# A nanobody against a PqqD family protein from Carboxylicivirga

The nanobody covered a mixed surface of its target, a PqqD family protein from Carboxylicivirga: an exposed strand, a hydrophobic patch between that strand and a helix, and a spread of acidic side chains. All structures and outcomes described here were computed, and none was measured.

Target sequence: MGKQLYKKQIGFVEKNIGEEMVIVPLVGSVAQMEKVFSLNELGSFIYKNLSNEQSAEALVSLIINEFDIDDKTAMMDLEQFLEKAVNSGIIIEITN

Starting nanobody: EVKLVESGGGLVQPGGSLRLSCAASGGTIGYHTVGWYRQTPGKQRDLVADIFSRGSINYGDSVKGRFTISRDNTKNTVYLQMNSLKPEDTAVYYCARRKTGFLDFDPPGEYYWGQGTQVTVSS

In silico complex, binder last:
Amino acid sequence: MGKQLYKKQIGFVEKNIGEEMVIVPLVGSVAQMEKVFSLNELGSFIYKNLSNEQSAEALVSLIINEFDIDDKTAMMDLEQFLEKAVNSGIIIEITN
Amino acid sequence: EVKLVESGGGLVQPGGSLRLSCAASGGTIGYHTVGWYRQTPGKQRDLVADIFSRGSINYGDSVKGRFTISRDNTKNTVYLQMNSLKPEDTAVYYCARRKTGFLDFDPPGEYYWGQGTQVTVSS
């Protein structure tokens, strides 16, 4: 069974707004302000931890260490986030 | 859709206590900043307390030491324990959560608001 890893897609800049984050794609060096993504506290945390490749299991461990949430809830929410983030192109899925 | 339902308001004498509850449905609150606000007629809503997803807490100056905010993520609920109540605490109390989801295509917006619960402190 192949293990899926996740990592930030290149070509975006991050801006923190309080405990939330916005992500803006770049074309060349120009921010594409019409394509802004907003991330809440959890989304921001996950995204920041994907500078290096991470498995879903590793990400769940990081979430439960940081938030008062049980592992089953964290896994379900993470899967929803990852599906949406991969489909949106801000995170890439790497299968080994 | 996220819905917030406040409960626990009522009439109480000065010096008394009440515990407000804010139960959420249609979405978790465990990853979000949740706050209590209060409003008297003709005034804007004032911050009473915020609790952040990672557990830090901010209180309005007029309630520090008397009110305590807490959260139970297993019940998807935020509480406001109000002790040493004064007539000036009389207001409609609202629960609020930031609208920003895990990943949205628009900038972060406003808050989801509950319907409010009346607290009346009167001798």

Residues are numbered sequentially along each chain, without an antibody numbering scheme. Each variant was built from the best design so far, the incumbent, and compared with it.

## CDR3 and the target's exposed strand

Glu110Tyr changed a CDR3 residue that had no lasting contact with the target. The variant ranked lower than the starting design. The tyrosine could not be placed reliably, so the contacts offered no explanation.

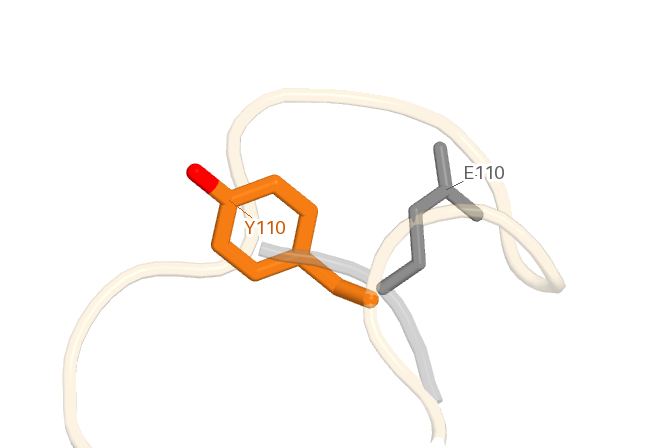
Glu110Tyr is overlaid on the earlier pose, with the old side chain gray and the new one orange; target residues, blue in other close-ups, are too distant to appear. Dashes in these pictures mark polar contacts in a single prediction; the text counts only contacts that most of the models share.

Phe105Val shrank a side chain that lay against the target's Phe37. It was predicted to be harmless but brought no gain, and the incumbent stayed. Valine still reached Phe37, suggesting that this contact did not need an aromatic ring.

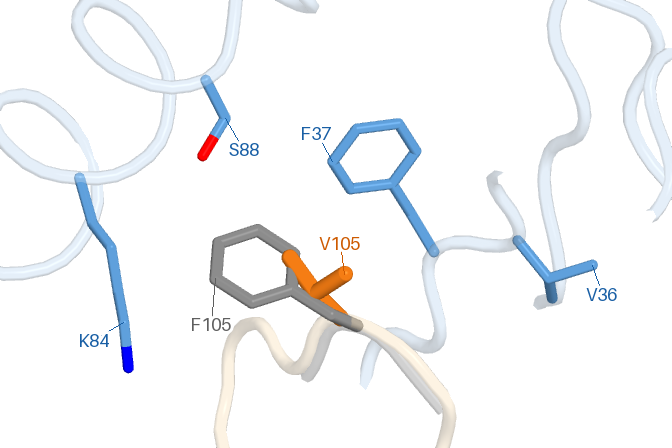
Phe105Val is shown with target residues Val36, Phe37, Lys84 and Ser88.

Thr100Lys/Phe102Leu altered the middle of CDR3. Thr100 had hydrogen-bonded to the target's Glu20 and rested against Ser38, Leu39 and Asn40, while Phe102 had touched the target's Leu42 and Asp77. The pair ranked about level with the incumbent and was not kept. Both new side chains had uncertain positions, leaving their separate effects unknown.

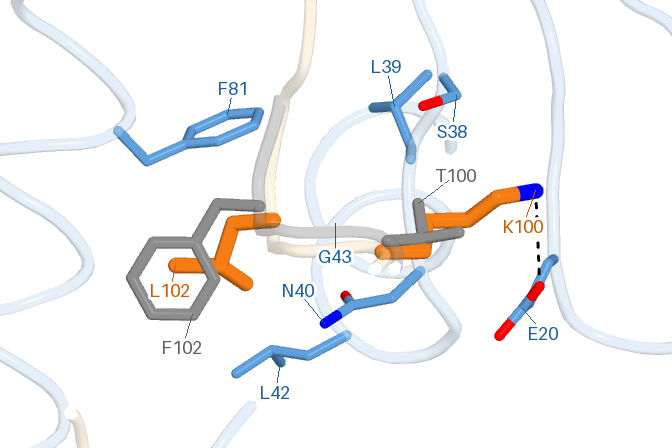
Thr100Lys/Phe102Leu is shown with target residues including Glu20, Asn40, Leu42 and Phe81.

Asp106Ser replaced a residue whose contact was a backbone hydrogen bond to the target's Ser38. The substitution was computed to be neutral and was set aside. Serine kept that bond and added a main-chain bond with the target's Val36, while the binder's Arg54 and Pro108 gained contacts with target Phe45 and Ser38, respectively. Extra contacts alone evidently did not ensure a higher rank.

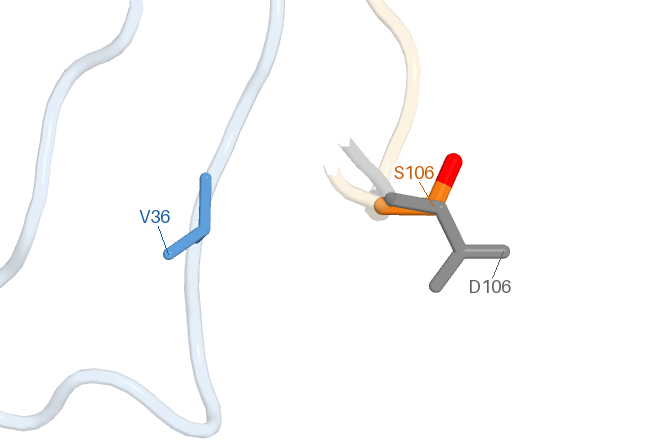
Asp106Ser is shown beside the target's Val36.

Asp106Gly removed the side chain from the same residue, backbone-bonded to the target's Ser38. This variant ranked far higher and became the incumbent. Glycine paired its backbone with those of target Val36 and Ser38, and the binder's Pro108 settled against Ser38. Since serine had gained similar contacts without benefit, glycine's wider range of backbone angles may have let the loop follow the strand with less strain.

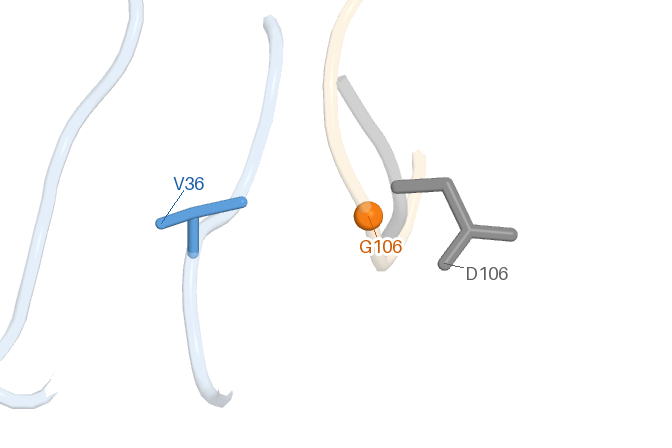
Asp106Gly is shown beside the target's Val36.

## The loops around the target's acidic residues

Phe52Thr/Phe105Glu exchanged two aromatic residues for polar ones. In the incumbent, Phe52 of CDR2 leaned on the target's Glu19, and Phe105 now lay against the target's Lys35. The combination was predicted to be helpful, and both substitutions were carried forward. Thr52 hydrogen-bonded to Glu19, Glu105 touched target Phe37, and the binder's Tyr31 gained a main-chain bond with target Glu41, although Thr100 and Pro108 in CDR3 lost contacts. A hydroxyl plausibly suited a carboxylate better than a phenyl ring had, but neither substitution was tested alone.

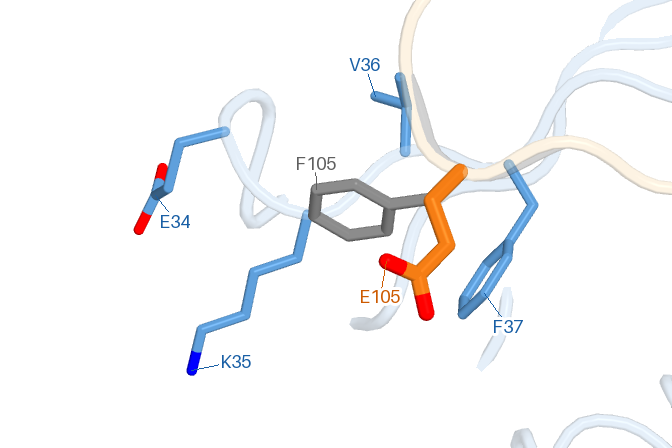
Phe105Glu is shown with target residues Glu34, Lys35, Val36 and Phe37.

In CDR1, His32Thr replaced a histidine that was hydrogen-bonded to the target's Asn40. The change was expected to hurt, and histidine stayed. Threonine only grazed the target's Glu41 and was probably too short to reproduce the bond to Asn40.

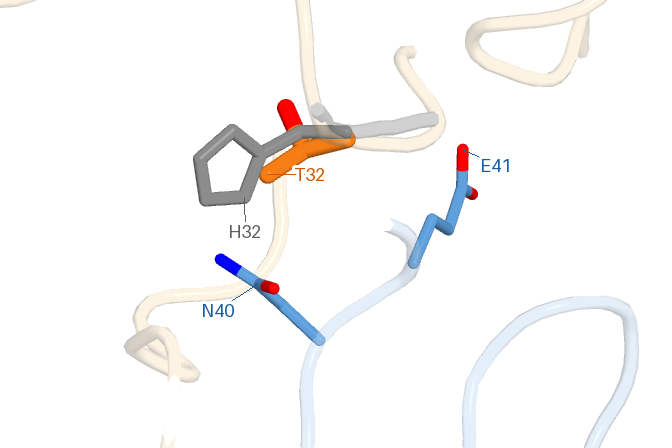
His32Thr is shown with the target's Asn40 and Glu41.

Asp104Glu lengthened a CDR3 residue that paired with the target's Ser38 through its backbone. It was computed to be unfavorable. That pairing survived, but the binder's Gly101 lost a bond to target Asn40, and its Phe102 traded target Leu42 and Asp77 for Gln80. Even with charge conserved, the longer side chain may have disturbed the neighboring stretch of loop.

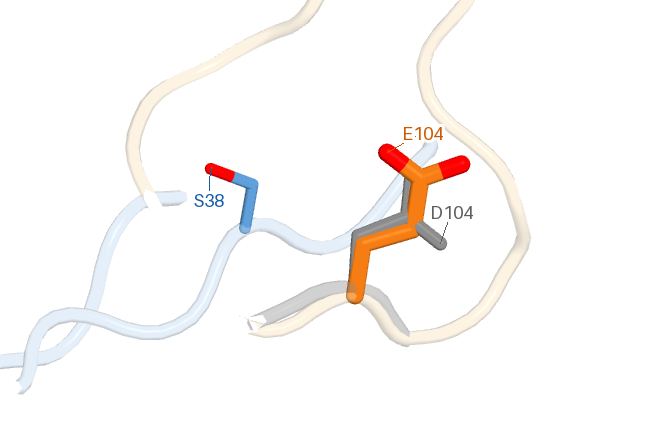
Asp104Glu is shown beside the target's Ser38.

Arg54Tyr replaced a CDR2 arginine that formed salt bridges with the target's Glu19 and Glu66 and also touched Phe67. The ranking hardly moved, and arginine was retained. Tyrosine lay against the same residues without the salt bridges, suggesting that covering this patch could serve about as well as pairing with its charges.

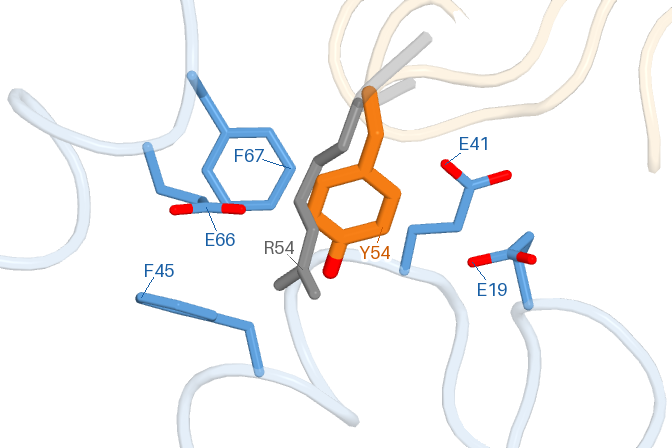
Arg54Tyr is shown with target residues Glu19, Glu41, Phe45, Glu66 and Phe67.

Arg98Tyr/Phe102Leu changed two CDR3 residues: Arg98 had only brushed the target's Glu20, whereas Phe102 had contacted its Leu42, Asp77 and Phe81. The variant was expected to be a weaker binder. Tyr98 rested against Glu20, but Leu102 did not reach Phe81, and the binder's Tyr31 lost its main-chain bond with target Glu41. Phe102Leu had also appeared in a neutral pair, so the decline could not be assigned to leucine alone.

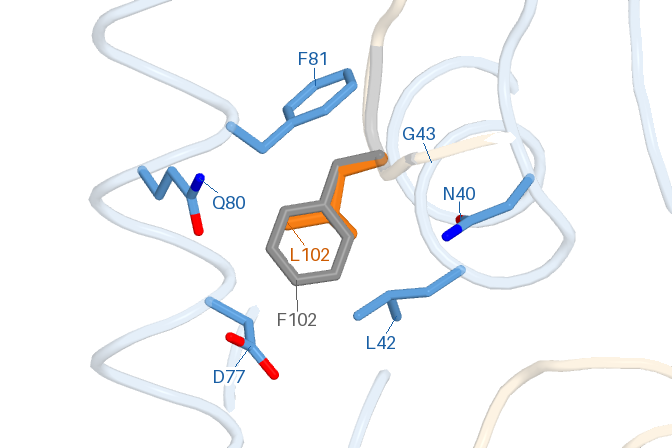
Phe102Leu is shown with target residues including Leu42, Asp77 and Phe81.

## CDR1 and CDR3 against the target's helices

Gly30Ala added a methyl group to a CDR1 residue in glancing contact with the target's Phe67. It ranked higher and was carried forward. Alanine made only light contact with target Phe67 and Ile69, while bonds elsewhere were both gained and lost. The contacts gave no clear reason, though alanine might have steadied the loop by restricting its backbone.

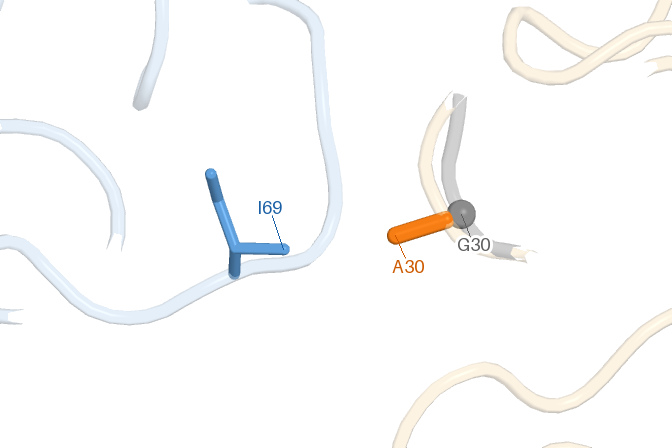
Gly30Ala is shown beside the target's Ile69.

Tyr31Arg replaced the neighboring tyrosine, which nestled among the target's Leu42, Phe67 and Ile69, hydrogen-bonded to Asp77 and paired its backbone with Glu41. The substitution was predicted to be very harmful. Arginine formed a salt bridge with Asp77 but lost the Phe67 contact and the Glu41 bond. Complementary charge apparently could not make up for the ring's fit in a largely hydrophobic site.

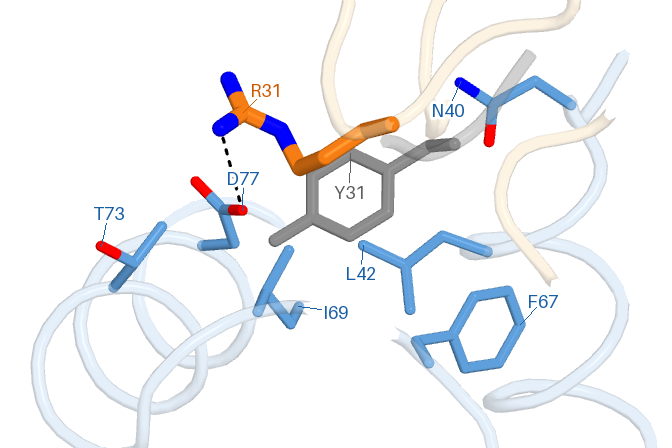
Tyr31Arg is shown with target residues including Leu42, Phe67, Ile69 and Asp77.

Gly101Tyr put a large ring on a CDR3 residue whose main chain bonded to that of the target's Asn40. The variant ranked far lower. Tyr101 still had a bond to Asn40, but the main-chain pairing shifted to the binder's Phe102, and its Thr100 lost bonds to target Glu20 and Asn40. The loop probably had to rearrange to accommodate the bulk.

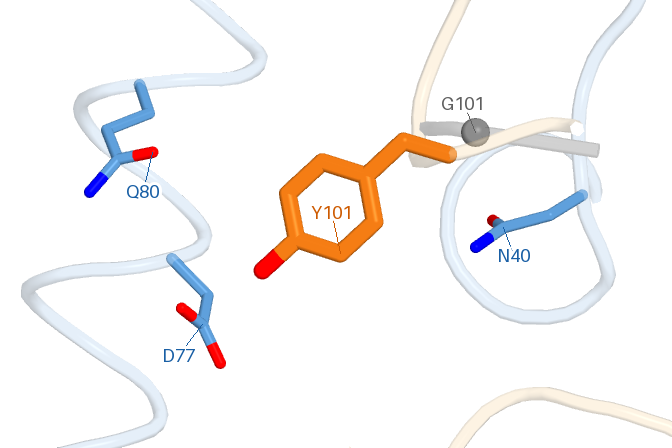
Gly101Tyr is shown with the target's Asn40, Asp77 and Gln80.

Tyr31His placed a smaller ring where tyrosine had met the target's Glu41, Leu42, Phe67, Ile69 and Asp77. This was computed to be unfavorable. Histidine kept the Leu42 contact and the Asp77 hydrogen bond but lost the rest. Together with the arginine result, this suggested that the site rewarded tyrosine's combination of a broad hydrophobic face and a polar tip.

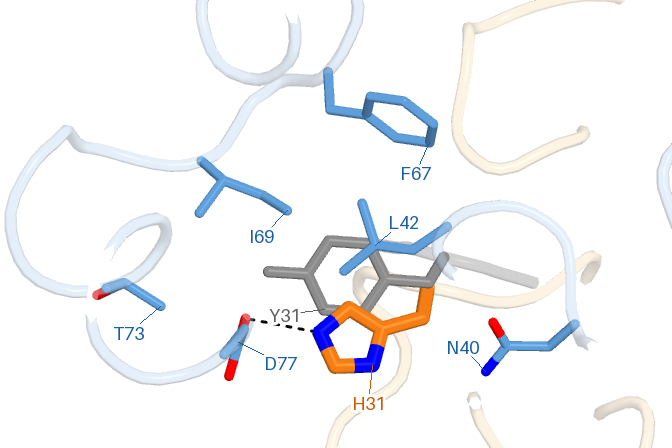
Tyr31His is shown with target residues including Leu42, Phe67, Ile69 and Asp77.

Leu103Trp/Gly106Pro altered both a hydrophobic contact and a backbone contact of CDR3. Leu103 had sat among the target's Phe37, Leu39, Phe81, Lys84, Ala85 and Ile90, and Gly106 had bonded to target Val36 and Ser38. The pair was expected to hurt and was dropped. Tryptophan reached target Ser88 but lost Phe81 and a backbone bond to Lys84, while proline made no persistent contact. Proline lacks the amide hydrogen used in strand pairing, a plausible cost, although either substitution could have contributed.

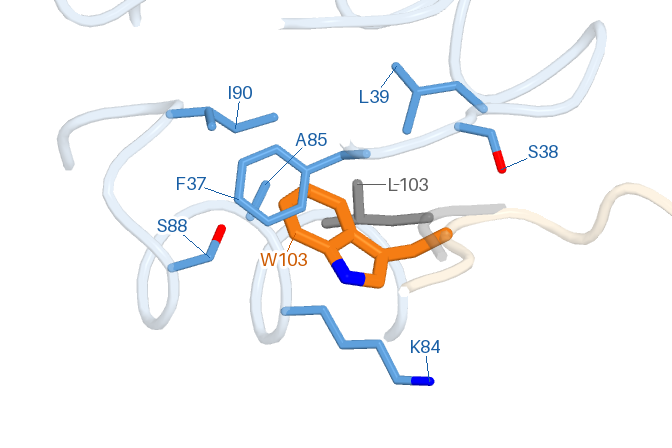
Leu103Trp is shown with target residues including Phe37, Leu39, Lys84, Ala85, Ser88 and Ile90.

## CDR2 and the far end of CDR3

Ser53Gly removed a CDR2 side chain that hydrogen-bonded to the target's Glu41 and touched Phe67. The variant was expected to be a stronger binder and became the incumbent. Glycine retained only the backbone bond to Glu41, so the contacts did not account for the gain. A more relaxed turn was one possibility.

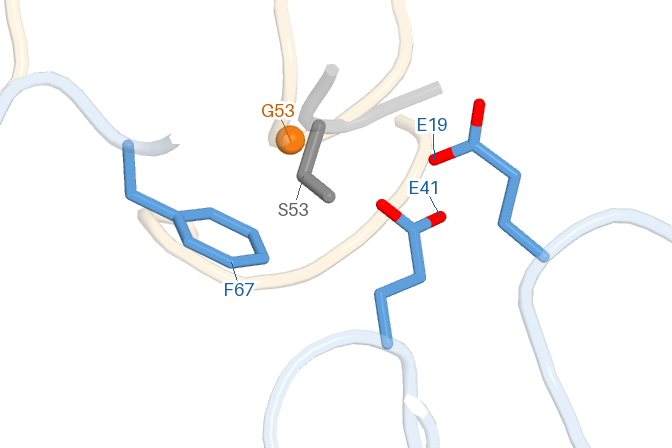
Ser53Gly is shown with the target's Glu19, Glu41 and Phe67.

Glu105Tyr/Pro108Gly changed CDR3 residues that rested on the target's Phe37 and Val22, respectively. The pair was predicted to be harmless, without benefit, and was not adopted. Tyr105 kept the Phe37 contact and hydrogen-bonded to target Ser88, while Gly108 left Val22 and only skimmed target Ser38. A gain and a loss may have cancelled, or neither may have mattered much.

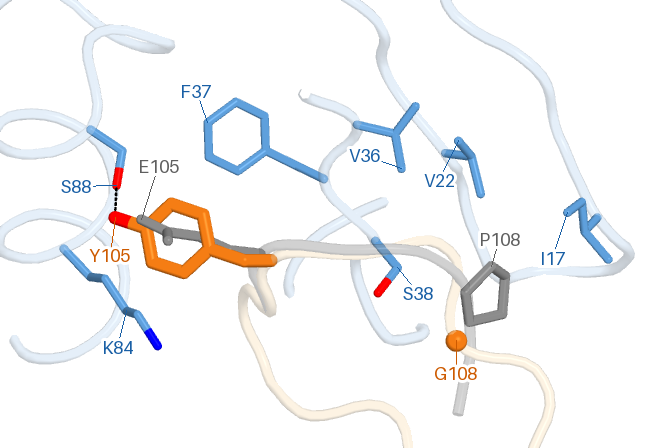
Glu105Tyr/Pro108Gly is shown with target residues including Val22, Phe37, Ser38 and Ser88.

## The whole interface

The best design overall carried Gly30Ala/Phe52Thr/Ser53Gly/Phe105Glu/Asp106Gly. It ranked far higher than the start, and its interface was predicted with confidence.

Final nanobody: EVKLVESGGGLVQPGGSLRLSCAASGGTIAYHTVGWYRQTPGKQRDLVADITGRGSINYGDSVKGRFTISRDNTKNTVYLQMNSLKPEDTAVYYCARRKTGFLDEGPPGEYYWGQGTQVTVSS

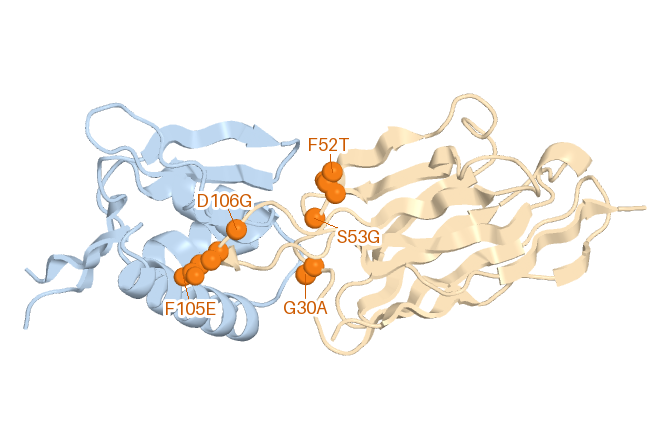
The final complex is shown with the target pale blue, the binder pale orange and the side chains that differ from the start as orange spheres.

The predictions favored a binder whose CDR3 backbone ran along the target from Val36 to Asn40, with glycine at binder positions 101 and 106 and aspartate rather than glutamate at 104. The binder's Leu103 occupied the hydrophobic patch beside Phe102, and its Thr100 bonded to target Glu20, though these positions were varied only in pairs. In CDR1, the preferred residues were alanine at 30, histidine at 32 and especially tyrosine at 31, which combined hydrophobic contact with a bond to target Asp77. CDR2 fared best with glycine at 53 and, less certainly, a small polar residue at 52. Binder position 54 accepted arginine or tyrosine, and 105 appeared tolerant of varied side chains.

The predictions most strongly disfavored bulk at binder position 101 and exchanging Tyr31 for a positive charge. They also counted against tyrosine at 110 and the pairs Arg98Tyr/Phe102Leu and Leu103Trp/Gly106Pro. Despite the target's many acidic residues, they appeared to reward close backbone fit and well-placed hydrophobic side chains more than added salt bridges.